# Fitting a helical minibinder to a leucine patch with a charged rim

The chemical problem at this site, on a bacterial isochorismatase-like domain-containing protein, is that exposed leucines lie right beside acidic and basic side chains. A binder has to cover greasy surface while accommodating charges that would otherwise sit comfortably in water.

Target sequence: MLVRNQTILVLVDVQEKLLPVMHQSEKLLKNLEILVEGATILDIPIIWLEQYPKGLGPTVPSLKALLQAAEISPLEKMTFSGVPHPQFQAILEQQPEAHFVVAGIETHVCVYQTVRDLLLLDREVEVVSDAVASRVEPNIELGLNKMIQLGANLTSVEMVLFELLESAEDAKFKEISRLIR

Starting 63-residue binder: MTYLELLREFVERVARRYRAAGASSYYALYRAAVEAERATAALFPGLAREFFRDLREIIRELR

Backbone model:
Amino acid sequence: MLVRNQTILVLVDVQEKLLPVMHQSEKLLKNLEILVEGATILDIPIIWLEQYPKGLGPTVPSLKALLQAAEISPLEKMTFSGVPHPQFQAILEQQPEAHFVVAGIETHVCVYQTVRDLLLLDREVEVVSDAVASRVEPNIELGLNKMIQLGANLTSVEMVLFELLESAEDAKFKEISRLIR
Amino acid sequence: MTYLELLREFVERVARRYRAAGASSYYALYRAAVEAERATAALFPGLAREFFRDLREIIRELR
């Protein structure tokens, strides 16, 4: 079960030129907005990744606004995996017990390679199955199956947020419930 | 010497090379893990999942 002081959210490459061509992109964006806003409400650290933003544009406006309001800055990369980034490496070294929750695009490329690198470093990784996508559904299925075979677990936006809450008596319960409704 | 002992020695040797070049201990270990995984996957593709699992265990012990 996820624990707030041991959980880091990784948001992978949800950029203006990539998102519109993803499978079920409107549903995906809504789920990502709930996940990111929920994470900020619960004080979950977020590693915010952007692939080649000069060519692929910035992170979509709604997510960018949420992340900037939480005083988070993007980590720009040219590698498909986020793990080689020096700031990602620093977090891995400083947080040896952290479990990673991974969401974003594309499931079979940057998400897959980031998750694979984290698993190779023997980290606990959960992939948010309703907050990842690729351009076409078969690549989503292939990416998820391959990550599971390598040792990742699957989760959902609601599972993540309710595990982190733990109780309906938590001070943040009403805020989280309102997002999910 | 078992193949696990050889794989561990490979990882340690590569990590030592990266540290000698100025890399942090954690980054050196990461690079060594990537190189070991690529080498084993290329030589023995039918055992790639087994080697990936064994490599995770070696990395856990070394980190």
């Amino acid at each position: 079960m996820l624990v707030r002081n041991q959980t880091i959210l990784v948001l992978v490459d949800v950029q203006e030129k990539l998102l519109p061509v993803m499978h079920q992109s409107e549903k995906l964006l809504k789920n990502l907005e709930i996940l990111v806003e929920g994470a900020t409400i619960l004080d979950i650290p977020i590693i915010w990744l952007e692939q080649y933003p000069k060519g692929l544009g910035p992170t979509v406006p709604s997510l960018k606004a949420l992340l900037q309001a939480a005083e988070i800055s993007p980590l720009e990369k040219m590698t498909f995996s986020g793990v080689p980034h020096p700031q990602f490496q620093a977090i891995l070294e400083q947080q040896p017990e952290a479990h990673f929750v991974v969401a974003g695009i594309e499931t079979h490329v940057c998400v897959y390679q980031t998750v694979r690198d984290l698993l190779l470093l023997d980290r606990e990784v959960e992939v948010v199955s309703d907050a990842v996508a690729s351009r076409v559904e078969p690549n989503i299925e292939l990416g998820l199956n391959k990550m599971i075979q390598l040792g990742a677990n699957l989760t959902s936006v609601e599972m993540v947020l309710f595990e982190l809450l733990e109780s309906a008596e938590d001070a943040k319960f009403k805020e989280i419930s309102r997002l999910i409704r | 010497m078992t193949y696990l002992e050889l794989l561990r020695e490979f990882v340690e040797r590569v990590a030592r090379r990266y540290r000698a070049a100025g890399a942090s201990s954690y980054y050196a270990l990461y690079r060594a893990a990537v190189e070991a995984e690529r080498a084993t996957a290329a030589l023995f593709p039918g055992l790639a999942r087994e080697f990936f699992r064994d490599l995770r265990e070696i990395i856990r012990e070394l980190r």

The binder presents helices 2 and 3 to target L119, L120 and L121, which are flanked by R116, D117, D122 and R123. All structures and binding effects here are computed, and none is measured. Each mutant is compared with the parent sequence, meaning the best design up to that point. Mutations are always in the binder.

## S24P

S24P gives a predicted gain and is carried forward. Neither residue makes steady contact with the target. Proline may stiffen this loop just ahead of helix 2, which would be an indirect benefit.

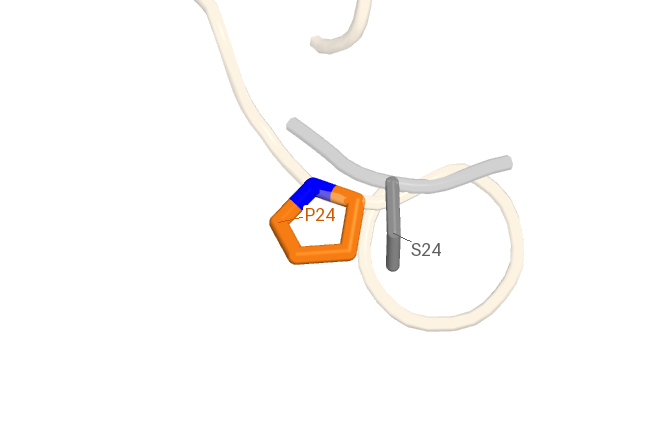
S24P, with the old side chain gray and the new one orange; target residues, blue in these close-ups, are too distant to appear. The close-ups each come from a single predicted structure, whose polar contacts are dashed; the discussion ignores those that don't recur across predictions.

## R60E and R63Q

This pair is strongly disfavored by the calculation. In the parent sequence, both arginines form salt bridges with target D122, and binder R63 also hydrogen-bonds to the backbone of target L121 and D122. The mutant cannot be docked with confidence. Removing positive charge and putting an acid near D122 is a plausible cause, though the two mutations are not separated.

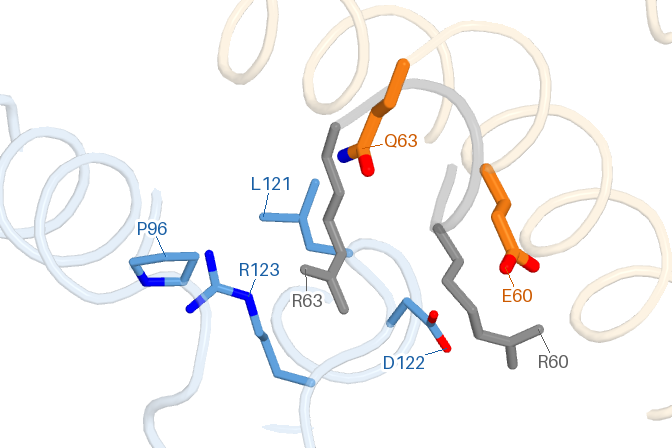
R60E and R63Q beside target L121, D122 and R123.

## Y27I and Y30M

A large predicted loss follows Y27I with Y30M. Binder Y27 rests against target Q89, while Y30 lies across target V83, P84, Q89, D117 and L121 and hydrogen-bonds to D117. Isoleucine and methionine are hydrophobic but offer neither a flat ring nor a hydroxyl, which may be why no reliable binding mode emerges.

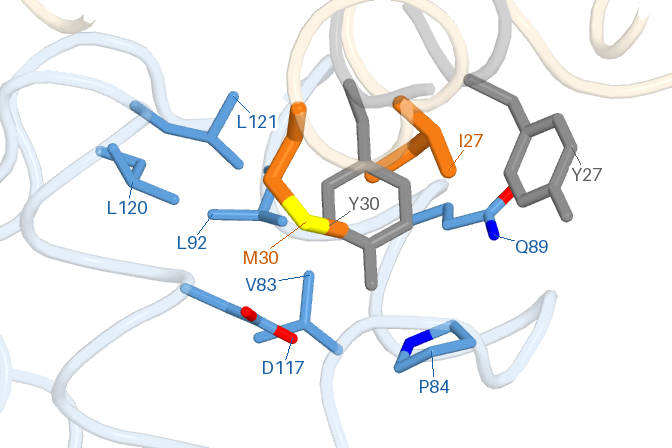
Y27I and Y30M near target V83, P84, Q89, D117 and L121.

## E57A and R63A

With E57A and R63A, the modelled interaction gets stronger, and both join the parent sequence. Position 57, in helix 3, has no steady target contact either way. A63 gives up the arginine's salt bridge and backbone hydrogen bonds, but also removes a positive charge near target R123, which may compensate. Neither mutation can take sole credit. Since R63 is dispensable here, R60E becomes the likelier culprit in the earlier arginine mutant.

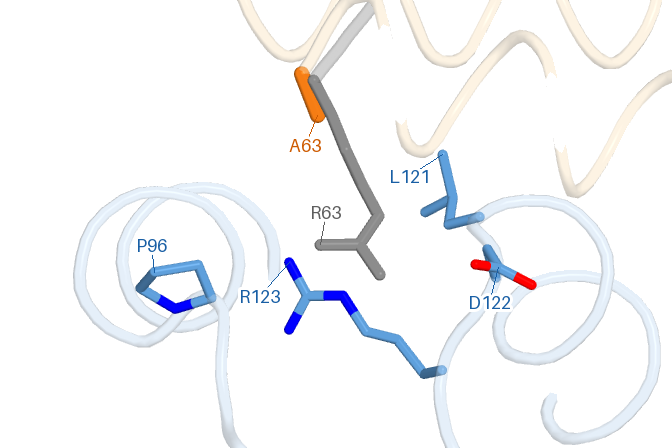
R63A next to target L121, D122 and R123.

## T2S and E37N

Together these are predicted to boost binding, and both are kept. Position 2 is off the interface. In helix 2, E37 pairs with target R116 and touches L120; N37 keeps only the L120 contact. A neutral amide may be cheaper to shield from water beside a leucine, although T2S could also contribute.

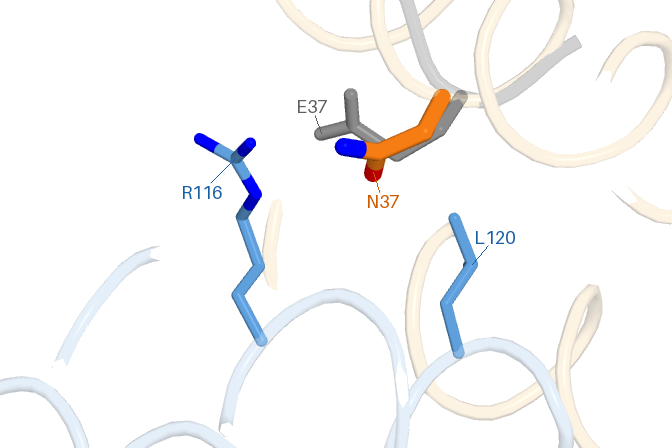
E37N with target R116 and L120.

## F44P and E61D

Predicted binding is essentially unchanged by F44P and E61D, so the parent sequence stays. Neither the loop position 44 nor position 61 in helix 3 engages the target, before or after.

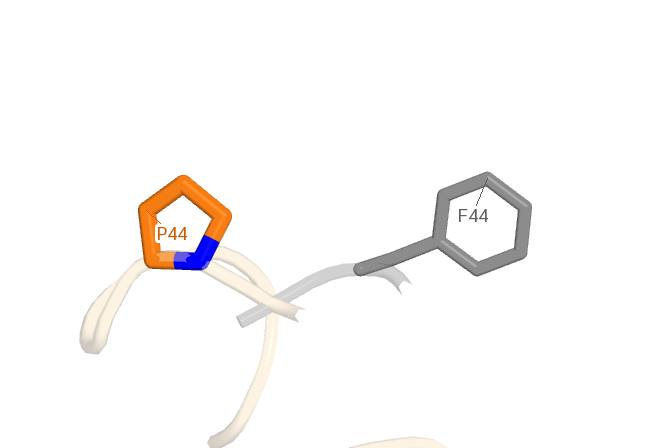
F44P, with the old binder laid onto the new pose and no target residue nearby.

## A32G and T40S

The calculation is indifferent to this pair, which is not adopted. Both sites are in helix 2, and neither the old nor the trimmed residues contact the target steadily.

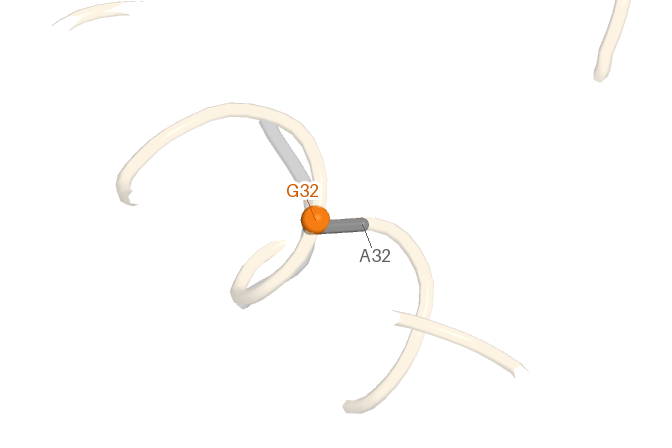
A32G, with no target residue close enough to draw.

## R31M and T40S

R31M with T40S is expected to hurt binding. These helix 2 positions make no lasting target contacts in either version, so the interface offers no explanation.

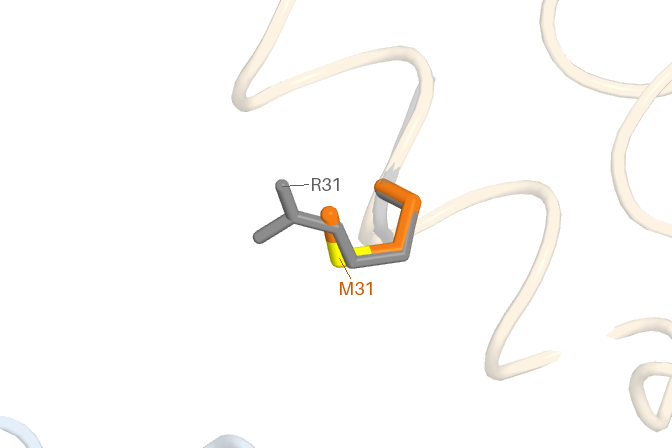
R31M, with no target residue in range.

## L47E and F51Y

The modelled interaction gets weaker with L47E and F51Y. Position 47 in a loop and position 51 in helix 3 both stay off the interface. Making two hydrophobic residues more polar might disturb the binder's own packing.

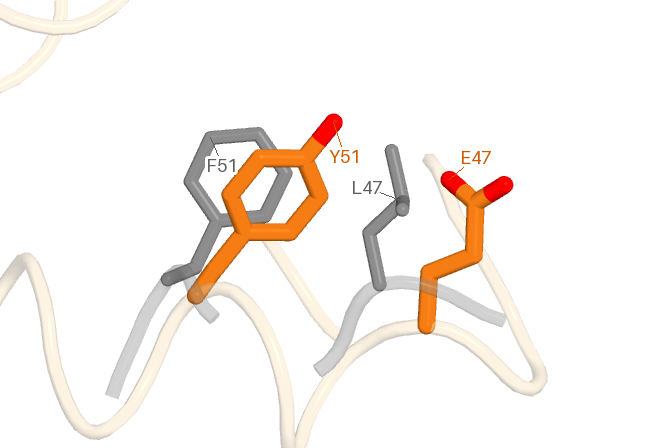
L47E and F51Y, with no target residue near enough to show.

## T40S

On its own, T40S produces a predicted loss, although neither residue holds on to the target. It could therefore account for the loss seen with R31M. Its neutral result alongside A32G suggests that the effect depends on context.

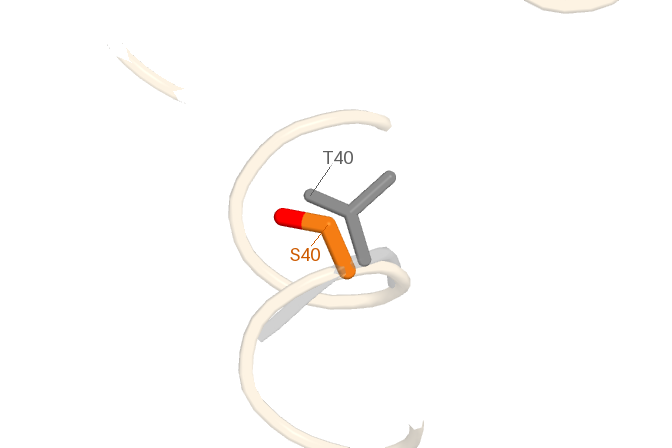
T40S, with no target residue close by.

## A42G

A42G is predicted to diminish binding sharply. Neither residue has a steady target contact, so any explanation is indirect. Glycine favors helices far less than alanine does and may loosen the end of helix 2, though A32G with T40S shows no such penalty.

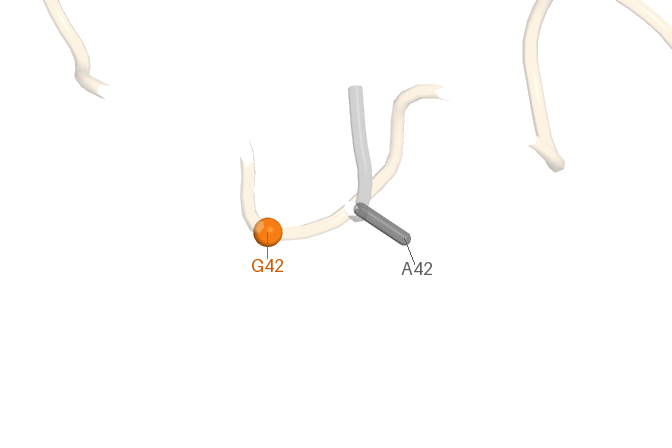
A42G, with no target residue within drawing distance.

## V14A and R31M

This mutant is predicted to bind about as well as the parent sequence, which is retained. Position 14 in helix 1, like position 31, remains off the interface. R31M thus appears tolerable, at least in this pairing.

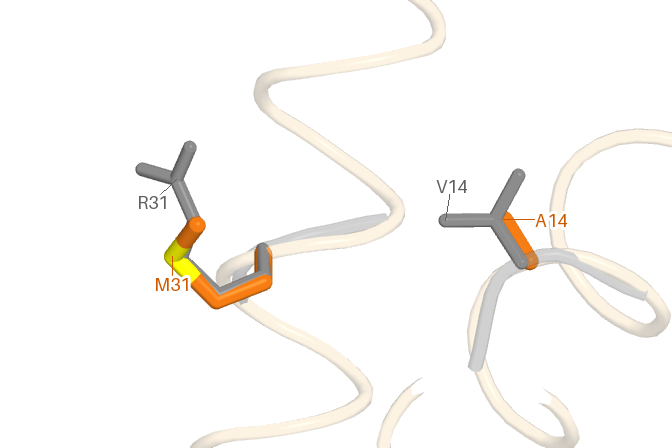
V14A and R31M, with no target residue in view.

## Y27K and I59T

The calculation heavily disfavors Y27K with I59T. Binder Y27 covers target P84 and Q89, with a backbone hydrogen bond to Q89, and I59 in helix 3 leans on target L121. The mutant has no dependable pose. A flexible, charged lysine and a small, polar threonine probably cover these surfaces poorly, but their shares of the loss are unknown.

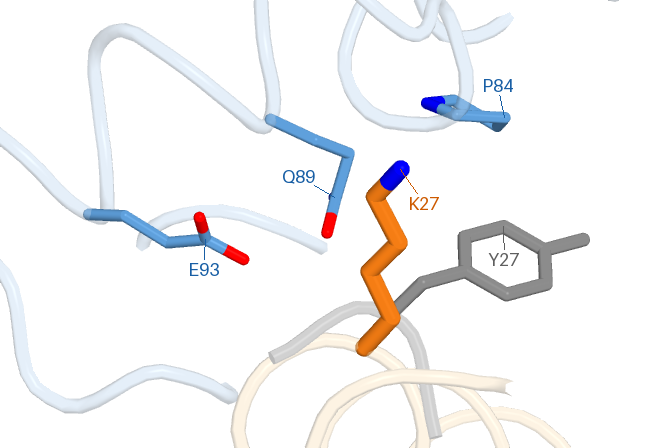
Y27K near target P84, Q89 and E93.

## Y30F and A33S

These conservative-looking mutations bring a large predicted loss, leaving the binder's placement uncertain. F30 keeps the ring but lacks the hydroxyl that bonds to target D117. S33 adds a hydroxyl where alanine sits against target L120. Either could leave a polar group buried without a partner.

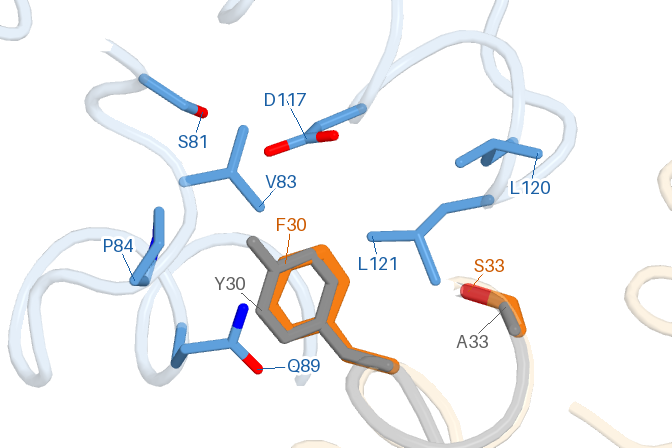
Y30F and A33S around target V83, P84, D117 and L120.

## F52L and R56G

The modelled interaction gets much weaker with these helix 3 mutations. Binder F52 spans target R116, L119, L120 and L150, whereas L52 reaches only L120 and L150. Binder R56 lies along target L119 and L120, forms a salt bridge with D122, and hydrogen-bonds to the backbone of L119 and R123. G56 merely grazes L120 and D122.

Binder L55 also loses its contact with L120. A new hydrogen bond from binder R60 to the D122 backbone evidently does not make up for all this.

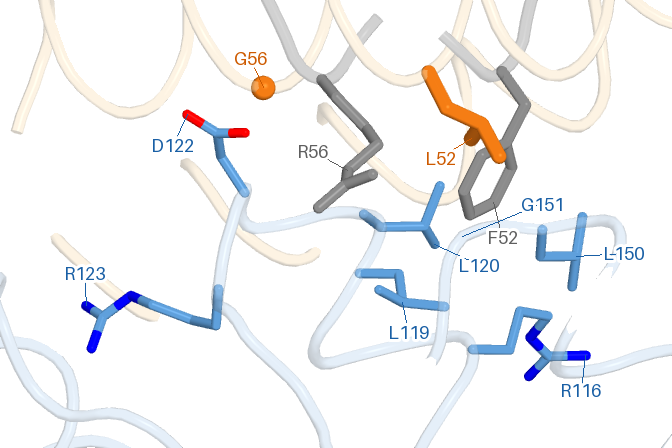
F52L and R56G facing target R116, L119, L120, D122 and L150.

## L55M and R60E

This combination is expected to hurt binding badly, and it yields no trustworthy complex. Methionine replaces a leucine that nestles against target L120, and glutamate reverses the charge that pairs with target D122. Both mutants containing R60E show large predicted losses, which points to repulsion from D122, although R60E is never tested alone.

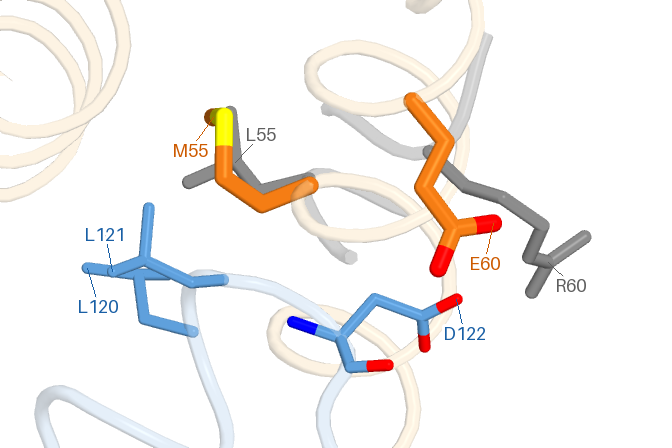
L55M and R60E near target L120, L121 and D122, with the mutant laid onto the earlier design's pose.

## Y26K and V34H

Y26K with V34H is strongly disfavored by the calculation, and the pose becomes unreliable. Binder Y26 lies on target L92, E93 and L121 and hydrogen-bonds to R123, so lysine would trade away a ring and bring positive charge near that arginine. V34 only brushes target D117 and L120, where a bulkier histidine might crowd the interface.

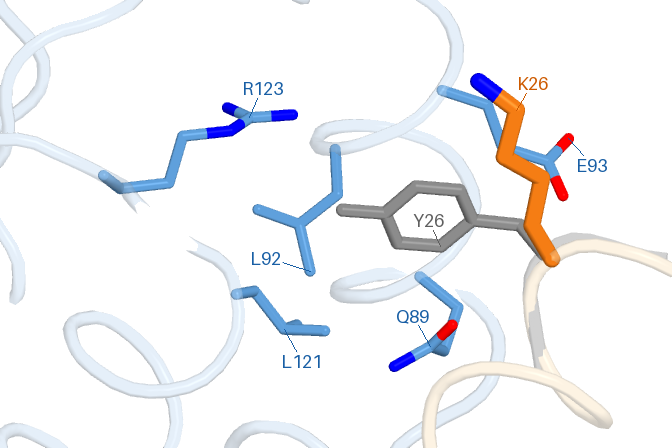
Y26K among target L92, E93, L121 and R123.

## L55Q and I59E

Predicted binding falls steeply with L55Q and I59E, and no convincing pose remains. Binder L55 and I59 cover target L120 and L121, respectively. An amide and a carboxylate are poor partners for leucine, and the likely cost is dehydrating them with no hydrogen bonds in return.

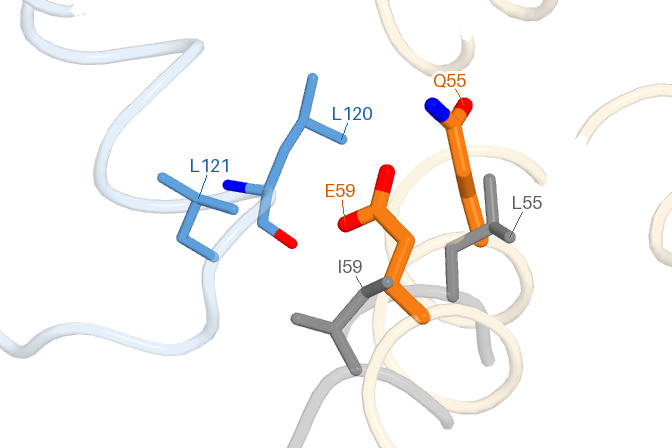
L55Q and I59E opposite target L120 and L121.

## The resulting design

The best design carries T2S, S24P, E37N, E57A and R63A. It is predicted to bind far better than the start, with a confidently modelled interface.

Final sequence: MSYLELLREFVERVARRYRAAGAPSYYALYRAAVEANRATAALFPGLAREFFRDLRAIIRELA

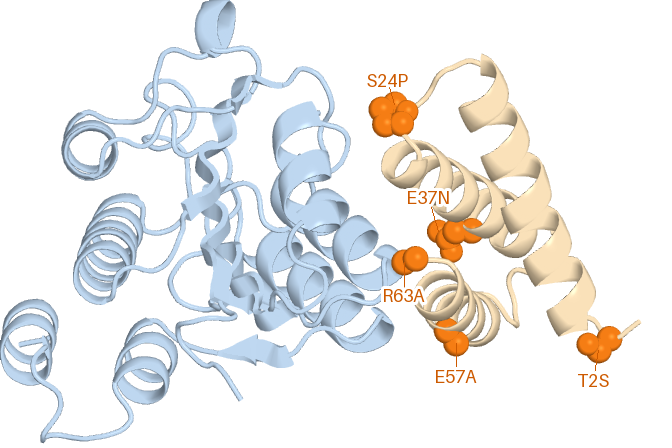
The final complex, with the target pale blue, the binder pale orange and the side chains that differ from the start as orange spheres.

## What this target wants

The predictions favor hydrophobic cover over target L120 and L121, supplied by a small A33 and by F52, L55 and I59, with F52 also reaching L119 and L150. On helix 2 they favor tyrosines at 26, 27 and 30, whose rings cover the surface around target P84, Q89 and L92. The hydroxyl of Y30 suits target D117. Most of this evidence comes from paired mutations, so individual contributions remain inferences.

At the rim, the calculation prefers arginines at binder positions 56 and 60, facing target D122. Other salt bridges appear expendable, since designs with N37 and A63 are favored despite losing theirs. Away from the interface, proline at 24 is expected to help.

The changes to avoid, as far as the predictions go, are an acid facing D122, polar replacements over the leucines, and loss of the interface aromatics. A position without target contacts is not automatically safe to mutate either, as the predicted losses from T40S and A42G show.